The target is a DUF1659 domain-containing protein from Paenibacillus.

Target sequence: MKTIYENYRGFKIHKDDSTYKAIQADQIMFAQSPLSEVLDSIDHYIDVTESTNTAHLTSTLPQN

Starting nanobody, numbered sequentially along the chain: EVQLLESGGGEVQPGGSLRLSCAASHMTGIIILMSWYRQAPGKQREWVSTIFGNGFIVYAESVKGRFTISRDNAKNTLYLQMSSLRAEDTAVYYCATLIRDLEDDYDTLQNYWGQGTLVTVKP

Modelled complex:
């Protein structure tokens, strides 16, 4: 096991054998290969989470 | 409260197929994601697949090409179609969801877990 990132956007990333594991709050959230796939999954997780907040905020914007 | 109930587990021969279901009830928030995990005896729980609220899907490397995650929004049911099963797929499979709670402030995220369903792939 090897730590790749201690903190990539709130996730710790470990390499275990040929798989990269993204860990949040001691839970493995993604386990993918190569590393770019894990980073993409984290980025998407962030995007979806921020979208739900933004959708709440944008619901107060005028409609055409 | 959100309740998740898995079903569809059983015994199967190598190379066989099973379809797992996870029925969700009492949904009161925005679904951020729903996932399948599995845990073999004496091992750590392992992530299998996730479907996000917007439909984006990701798989663990160990199951890619063999398992398919899907969701039926009308039934509030998550599925895992498992094919080409191997002995290493033997585990208790858990359904989990991450939800943004609408009853509280919108920054509250809640994790919910099912009780699990056993899949045994016989040698």
């Amino acid at each position: 096991m090897k730590t790749i990132y201690e903190n990539y956007r709130g996730f710790k990333i470990h390499k275990d054998d040929s798989t990269y594991k993204a860990i949040q709050a001691d839970q493995i959230m993604f386990a993918q290969s190569p590393l770019s796939e894990v980073l993409d999954s984290i980025d998407h997780y962030i995007d979806v989470t921020e979208s739900t907040n933004t959708a709440h905020l944008t619901s107060t914007l005028p409609q055409n | 409260e959100v309740q998740l109930l898995e079903s569809g587990g059983g015994e199967v021969q190598p190379g066989g197929s099973l379809r797992l279901s996870c029925a969700a009830s009492h949904m009161t928030g925005i679904i951020i994601l729903m996932s399948w995990y599995r845990q073999a005896p004496g091992k750590q729980r392992e992530w299998v697949s996730t479907i996000f609220g917007n439909g984006f899907i990701v798989y663990a490397e160990s199951v890619k090409g063999r398992f398919t995650i899907s969701r039926d929004n009308a039934k509030n049911t998550l599925y895992l179609q498992m094919s080409s099963l191997r002995a290493e797929d033997t585990a208790v499979y858990y359904c989990a969801t991450l939800i943004r709670d609408l009853e509280d402030d919108y920054d509250t995220l809640q994790n919910y877990w099912g009780q699990g369903t056993l899949v045994t792939v016989k040698p």

All structures and binding outcomes here are computational predictions, not assay results.

## Variant 1: Leu33→Val and Phe56→Val

Do Leu33→Val in the binder's CDR1 loop and Phe56→Val in CDR2 improve predicted binding over the starting design?

Result: No, predicted binding declines sharply. In the starting design, Leu33 rests against target Tyr45 and Phe56 against target His44, neighbours on a helix. With two valines, the binder cannot be placed reliably. The shorter side chains may fail to reach those rings, though the pair does not reveal which mutation matters more.

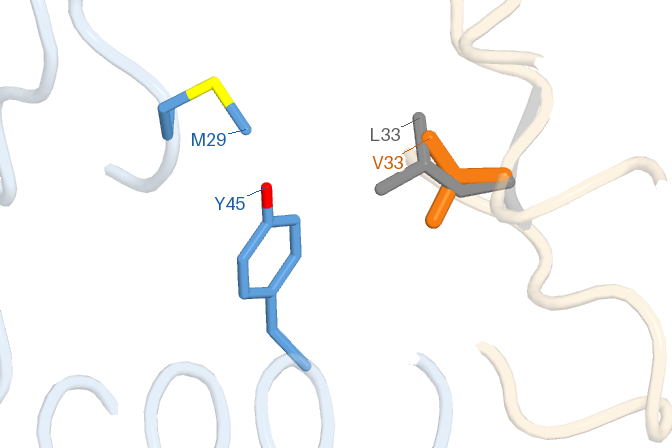
Leu33→Val near target Met29 and Tyr45, with the variant laid onto the earlier pose, the old side chain gray, the new one orange and target residues blue. Only one of the repeated predictions is pictured each time, with dashes for its possible hydrogen bonds; the text goes by what most predictions agree on, which may be fewer bonds.

## Variant 2: Asp105→Pro

Is Asp105→Pro in CDR3 expected to make the binder stick better?

Result: Yes, it improves predicted binding and becomes the working design. Neither residue holds a lasting contact with the target. Elsewhere, binder Tyr37 goes from leaning on target Gln27 to hydrogen bonding with it and with the Ile28 backbone, while binder Arg45 loses its bond to Gln27. Proline may stiffen the loop, but local contacts do not explain the gain.

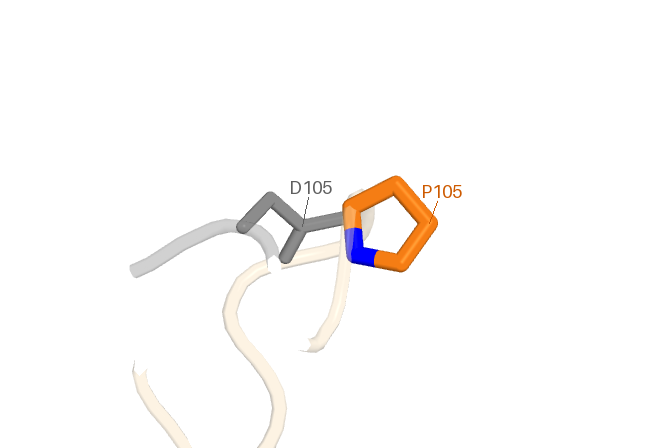
Asp105→Pro, with no target residue close enough to draw.

## Variant 3: Arg100→Thr

How does Arg100→Thr in CDR3 stack up against the working design?

Result: Behind it in predicted binding. Arg100 hydrogen bonds to target Thr52 and the Thr49 backbone, and lies along Thr52 and Asn53. Threonine only grazes those last two, and binder Ile32 loses contact with Thr49. It is probably too short to supply arginine's hydrogen bonds.

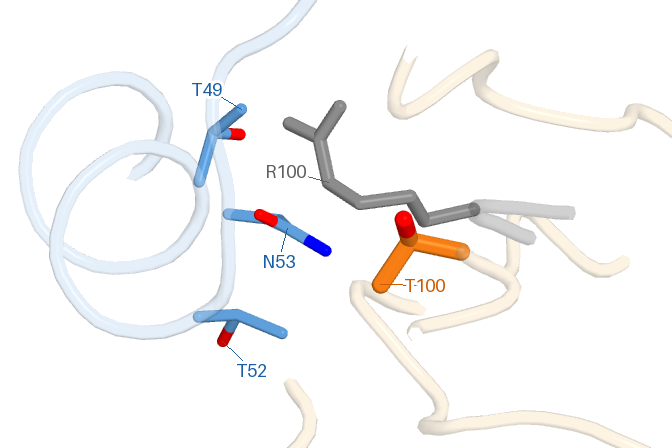
Arg100→Thr beside target Thr49, Thr52 and Asn53.

## Variant 4: Phe56→Ser

Say we put Phe56→Ser into the binder. Gain, loss or no real change?

Result: A large predicted loss. The ring that lies against target His44 is gone, and no dependable bound arrangement emerges. This mutation comes alone, so position 56 matters in its own right, probably because a small side chain cannot cover the histidine.

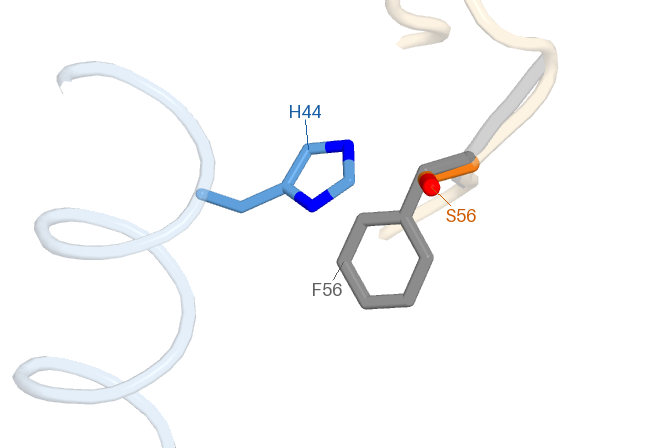
Phe56→Ser near target His44, with the variant laid onto the earlier pose.

## Variant 5: Leu98→Ile

Compared with the working design, does Leu98→Ile in CDR3 improve predicted binding?

Result: Yes, predicted binding improves, and Ile98 joins Pro105 in the working design. Leucine touches target Tyr45 on the helix, whereas isoleucine meets Met29 on a strand. The two are equal in size and both hydrophobic, so the benefit plausibly comes from shape: isoleucine branches closer to the backbone.

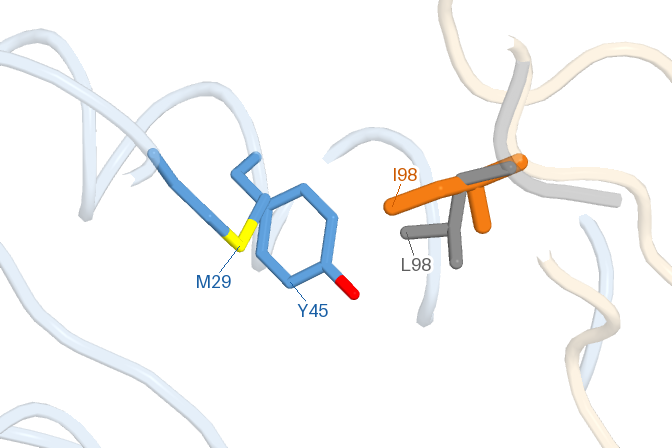
Leu98→Ile with target Met29 and Tyr45.

## Variant 6: Ile32→Tyr and Phe56→Tyr

Are Ile32→Tyr in CDR1 and Phe56→Tyr expected to tighten the binder's hold?

Result: No, they make predicted binding far worse. Ile32 nestles among target Tyr45, Val48, Thr49 and Thr52, while Tyr32 keeps only Val48 and Thr52. Tyr56 still meets target His44.

The binder also shifts. Its Tyr37 and Trp47 lose hydrogen bonds to the target strand's backbone, and its Ile30 leaves Thr52. New contacts, from binder Glu61 to target Ala31 and Ser33 and from binder Leu109 to Thr49, apparently do not compensate.

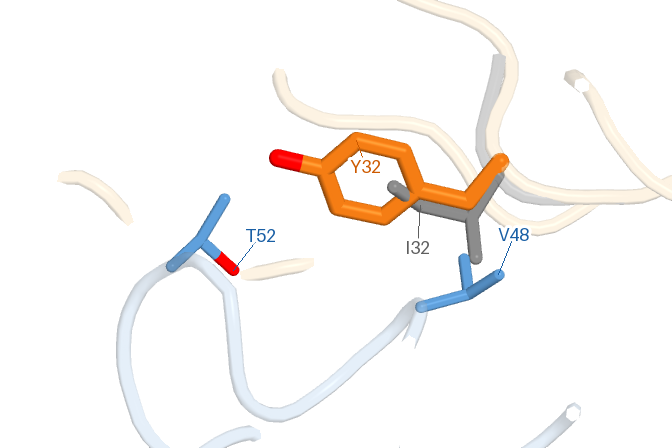
Ile32→Tyr near target Val48 and Thr52, with the old binder laid onto the new pose.

## Variant 7: Phe56→Tyr

Where does Phe56→Tyr alone stand against the working design?

Result: Roughly level in predicted binding, and it is not kept. Either ring rests against target His44, so the added hydroxyl seems tolerated. That points to Tyr32 as the trouble in the previous variant, perhaps because it is too bulky for its place on the helix.

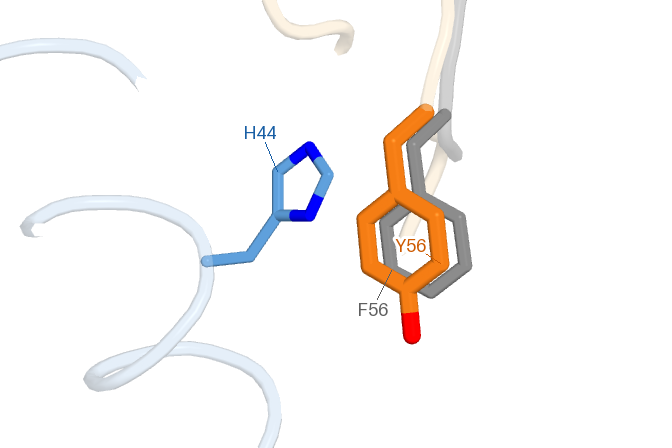
Phe56→Tyr beside target His44.

## Variant 8: Phe56→Tyr and Asn111→Ser

Suppose we pair Phe56→Tyr with Asn111→Ser in CDR3. Gain, loss or no real change?

Result: No real change in predicted binding, so the working design stays. Tyr56 maintains the contact with target His44, while Ser111 gives up the hydrogen bond that asparagine makes to target Gln27. That bond appears to contribute little.

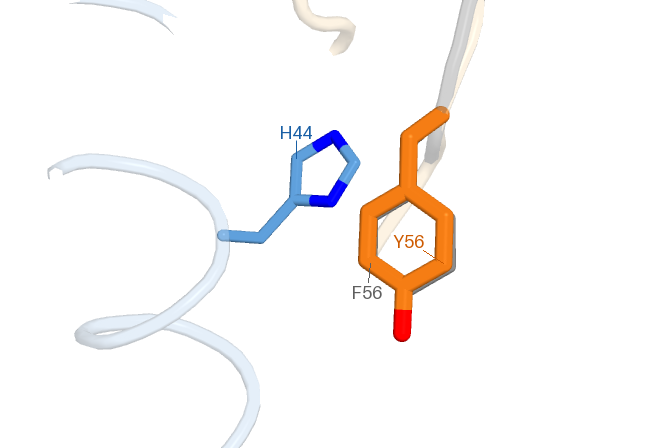
Phe56→Tyr in this variant, shown with target His44.

## Variant 9: Ile32→Asp and Leu33→Thr

Does a binder carrying Ile32→Asp and Leu33→Thr have better predicted binding than the working design?

Result: No, predicted binding falls steeply. The original pair covers target Tyr45, with Ile32 also reaching Val48, Thr49 and Thr52. The variant finds no convincing position on the target. Burying a charge and a hydroxyl against this largely nonpolar patch is probably costly, although their effects cannot be separated here.

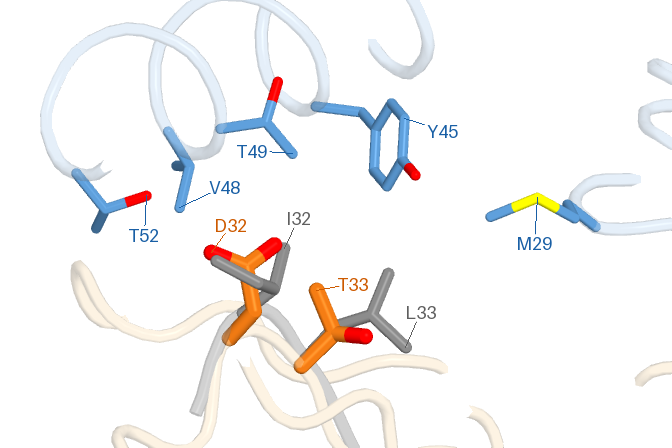
Ile32→Asp and Leu33→Thr laid onto the earlier pose, with target Met29, Tyr45, Val48, Thr49 and Thr52.

## Variant 10: Pro105→Ser

Is Pro105→Ser predicted to make the binder stick better?

Result: No, predicted binding stays roughly where it was, and Pro105 remains. Neither side chain steadily engages the target. Since flexible serine does about as well as proline, the earlier gain may owe more to removing aspartate than to stiffening CDR3.

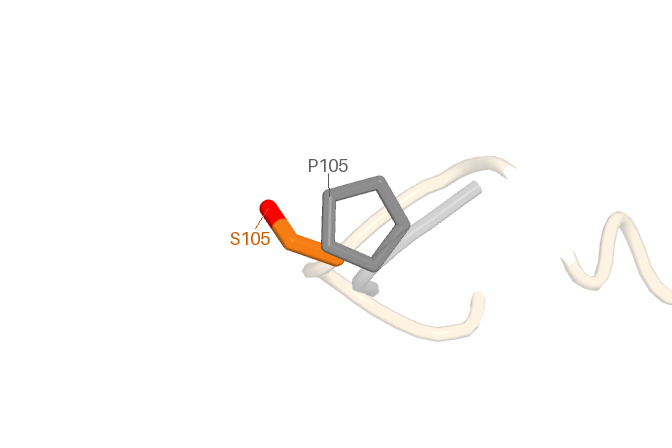
Pro105→Ser, with no target residue near enough to show.

## Variant 11: Asn54→Asp and Phe56→Tyr

How does the CDR2 pair Asn54→Asp and Phe56→Tyr compare with the working design?

Result: Ahead of it in predicted binding, and both mutations are carried forward. Asp54 keeps asparagine's hydrogen bond to target His44, though not its packing, and Tyr56 stays against the same histidine. Binder Phe52 loses contact with target Val48, and binder Asn111 loses its bond to Gln27.

Because Phe56→Tyr alone is neutral, Asp54 is the likely source of the gain, by itself or together with tyrosine. A negatively charged carboxylate may be a better partner for histidine than a neutral amide.

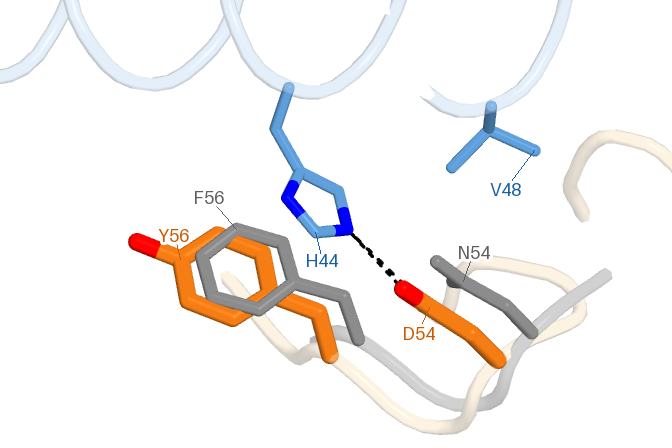
Asn54→Asp and Phe56→Tyr with target His44 and Val48.

## Variant 12: Asp107→Tyr

Say we introduce Asp107→Tyr in CDR3. Does predicted binding rise, fall or hold?

Result: It holds about steady in the prediction, and Asp107 stays. Aspartate hydrogen bonds to target Thr54 and the Ala55 backbone, whereas tyrosine lies against both residues. The new packing may roughly repay the lost bonds.

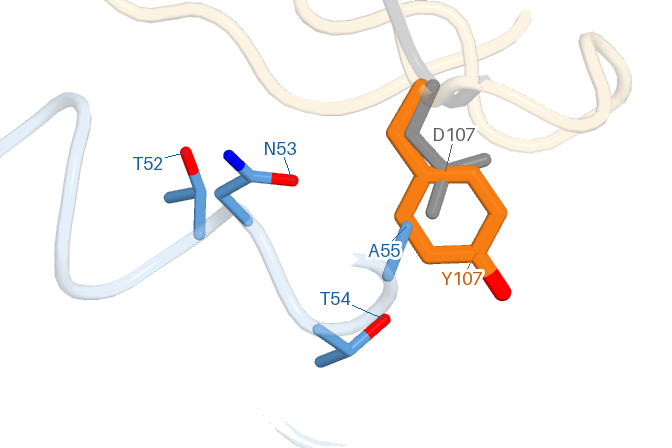
Asp107→Tyr near target Thr52, Asn53, Thr54 and Ala55.

## Variant 13: Val58→Ile

Does Val58→Ile in CDR2 improve on the working design?

Result: No, predicted binding is on a par, and Val58 is retained. Both branched, hydrophobic side chains touch target Phe30 on the strand. Isoleucine's extra carbon seems to fit without finding another partner.

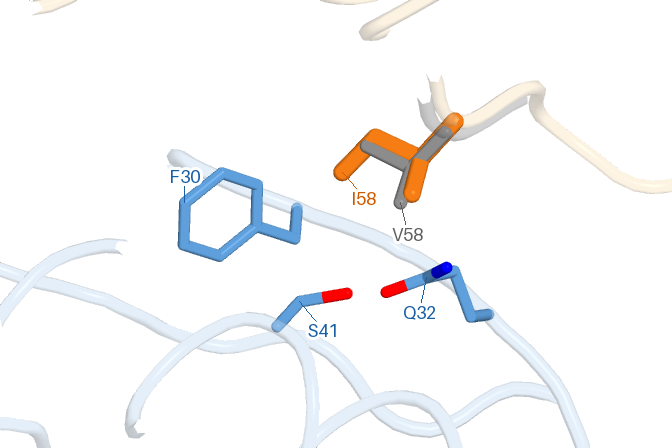
Val58→Ile with target Phe30, Gln32 and Ser41.

## Variant 14: Tyr106→Gly

Is Tyr106→Gly in CDR3 expected to strengthen binding?

Result: No, predicted binding hardly moves, and the mutation is set aside. Tyr106 has no persistent contact with the target, and neither does glycine. Removing even a large ring can apparently cost little when it has no partner.

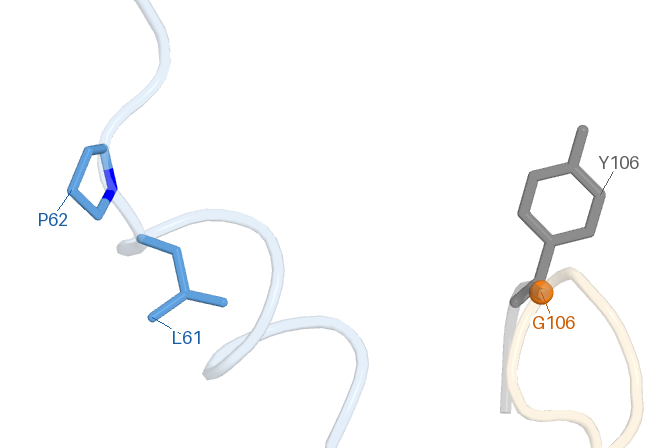
Tyr106→Gly with target Leu61 and Pro62.

## Variant 15: Tyr106→Trp

How does Tyr106→Trp measure up to the working design?

Result: Roughly level in predicted binding, so Tyr106 stays. Unlike tyrosine, tryptophan brushes target Asn53 and Ala55, and binder Asp107 now also rests against Ala55. These light touches seem to add little, and side chain size appears unimportant here.

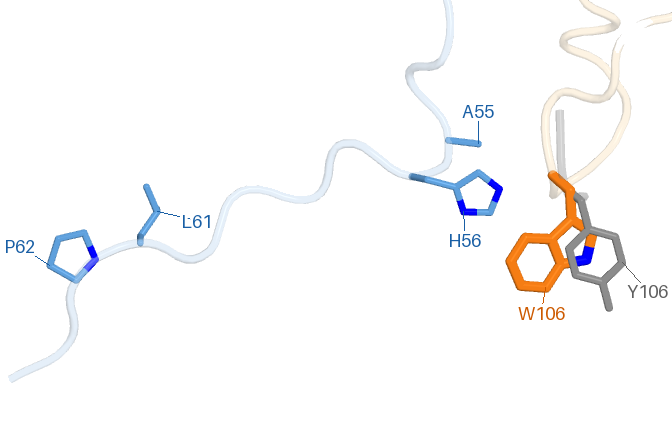
Tyr106→Trp near target Ala55, His56, Leu61 and Pro62.

## Variant 16: Ile32→Ser and Thr50→Val

Suppose the binder takes Ile32→Ser in CDR1 and Thr50→Val in CDR2. Gain, loss or no real change?

Result: A predicted loss. Ile32's broad contact with the target helix shrinks to a faint touch on Val48, and Val50 only skims target Phe30, where threonine sits closely. Binder Ile30 leaves target Thr52, binder Tyr37 trades its hydrogen bonds for simple contact with Gln27, and binder Gln44 picks up target Asp26 and Ile28. Lost hydrophobic coverage at position 32 is a plausible cause, but Val50 may share the responsibility.

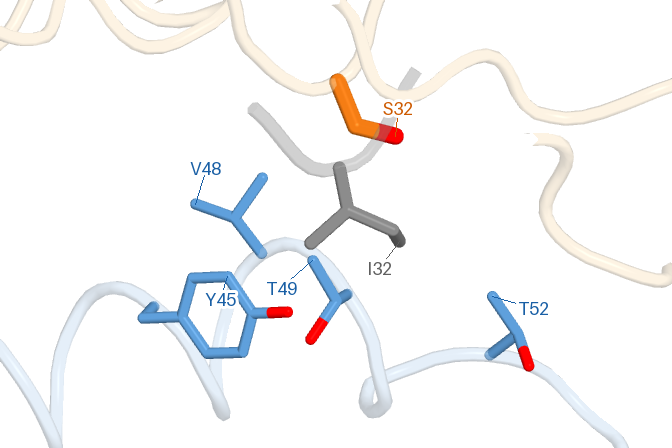
Ile32→Ser with target Tyr45, Val48, Thr49 and Thr52.

## Variant 17: Ile30→Glu and Arg100→Gln

Do Ile30→Glu in CDR1 and Arg100→Gln in CDR3 improve on the working design?

Result: No, predicted binding declines. Ile30 touches target Thr52, while glutamate finds no stable partner. Gln100 still touches and hydrogen bonds to Thr52, but lacks arginine's bonds to the Thr49 and Thr52 backbone and its contact with Asn53. Binder Ile32 also loses Thr52. Either mutation could be loosening this end of the helix.

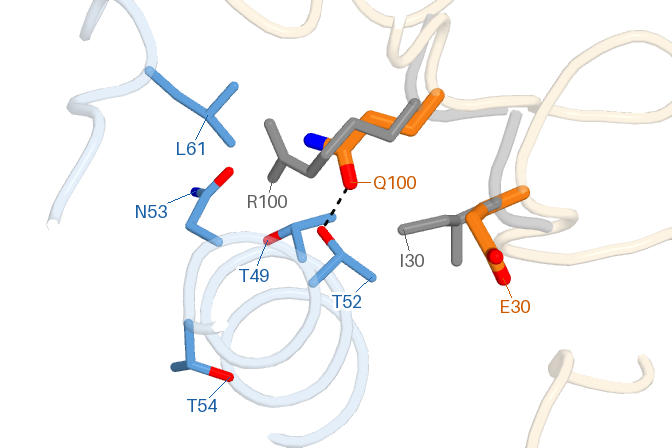
Arg100→Gln and Ile30→Glu with target Thr49, Thr52, Asn53, Thr54 and Leu61.

## The best design

The top-ranked design is variant 11, which carries Asn54→Asp, Phe56→Tyr, Leu98→Ile and Asp105→Pro. Its predicted binding is far better than the starting design's, and its interface is modelled with confidence.

Final sequence: EVQLLESGGGEVQPGGSLRLSCAASHMTGIIILMSWYRQAPGKQREWVSTIFGDGYIVYAESVKGRFTISRDNAKNTLYLQMSSLRAEDTAVYYCATIIRDLEDPYDTLQNYWGQGTLVTVKP

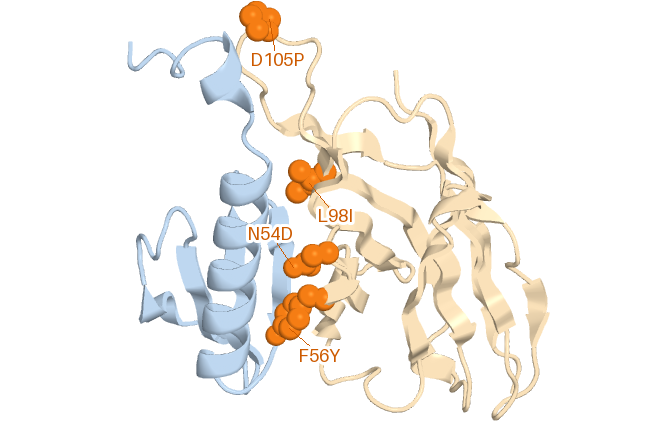
The whole final complex, with the target pale blue, the binder pale orange and side chains that differ from the start as orange spheres.

## What this target wants

Along the target helix, the predictions favor medium-sized hydrophobic side chains at binder positions 30, 32 and 33, covering the face from Tyr45 to Thr52. Target His44 is best served by an aromatic ring at binder position 56 and aspartate at 54. At the helix's end, arginine is favored at binder position 100, probably for its reach to the target backbone.

On the target strand, binder Tyr37 and Trp47 supply hydrogen bonds to the backbone, while binder Thr50, Phe52 and Val58 gather around target Phe30. Of these, only position 58 is varied alone, and it accepts valine or isoleucine. In CDR3, the predictions prefer isoleucine to leucine at 98 and proline or serine to aspartate at 105, while 106, 107 and 111 tolerate the substitutions tried.

The clearest things to avoid are a small side chain at binder position 56 and a shorter, uncharged one at 100. Polar, smaller or much bulkier replacements in the hydrophobic CDR1 patch also look unfavorable, though that evidence comes from paired mutations.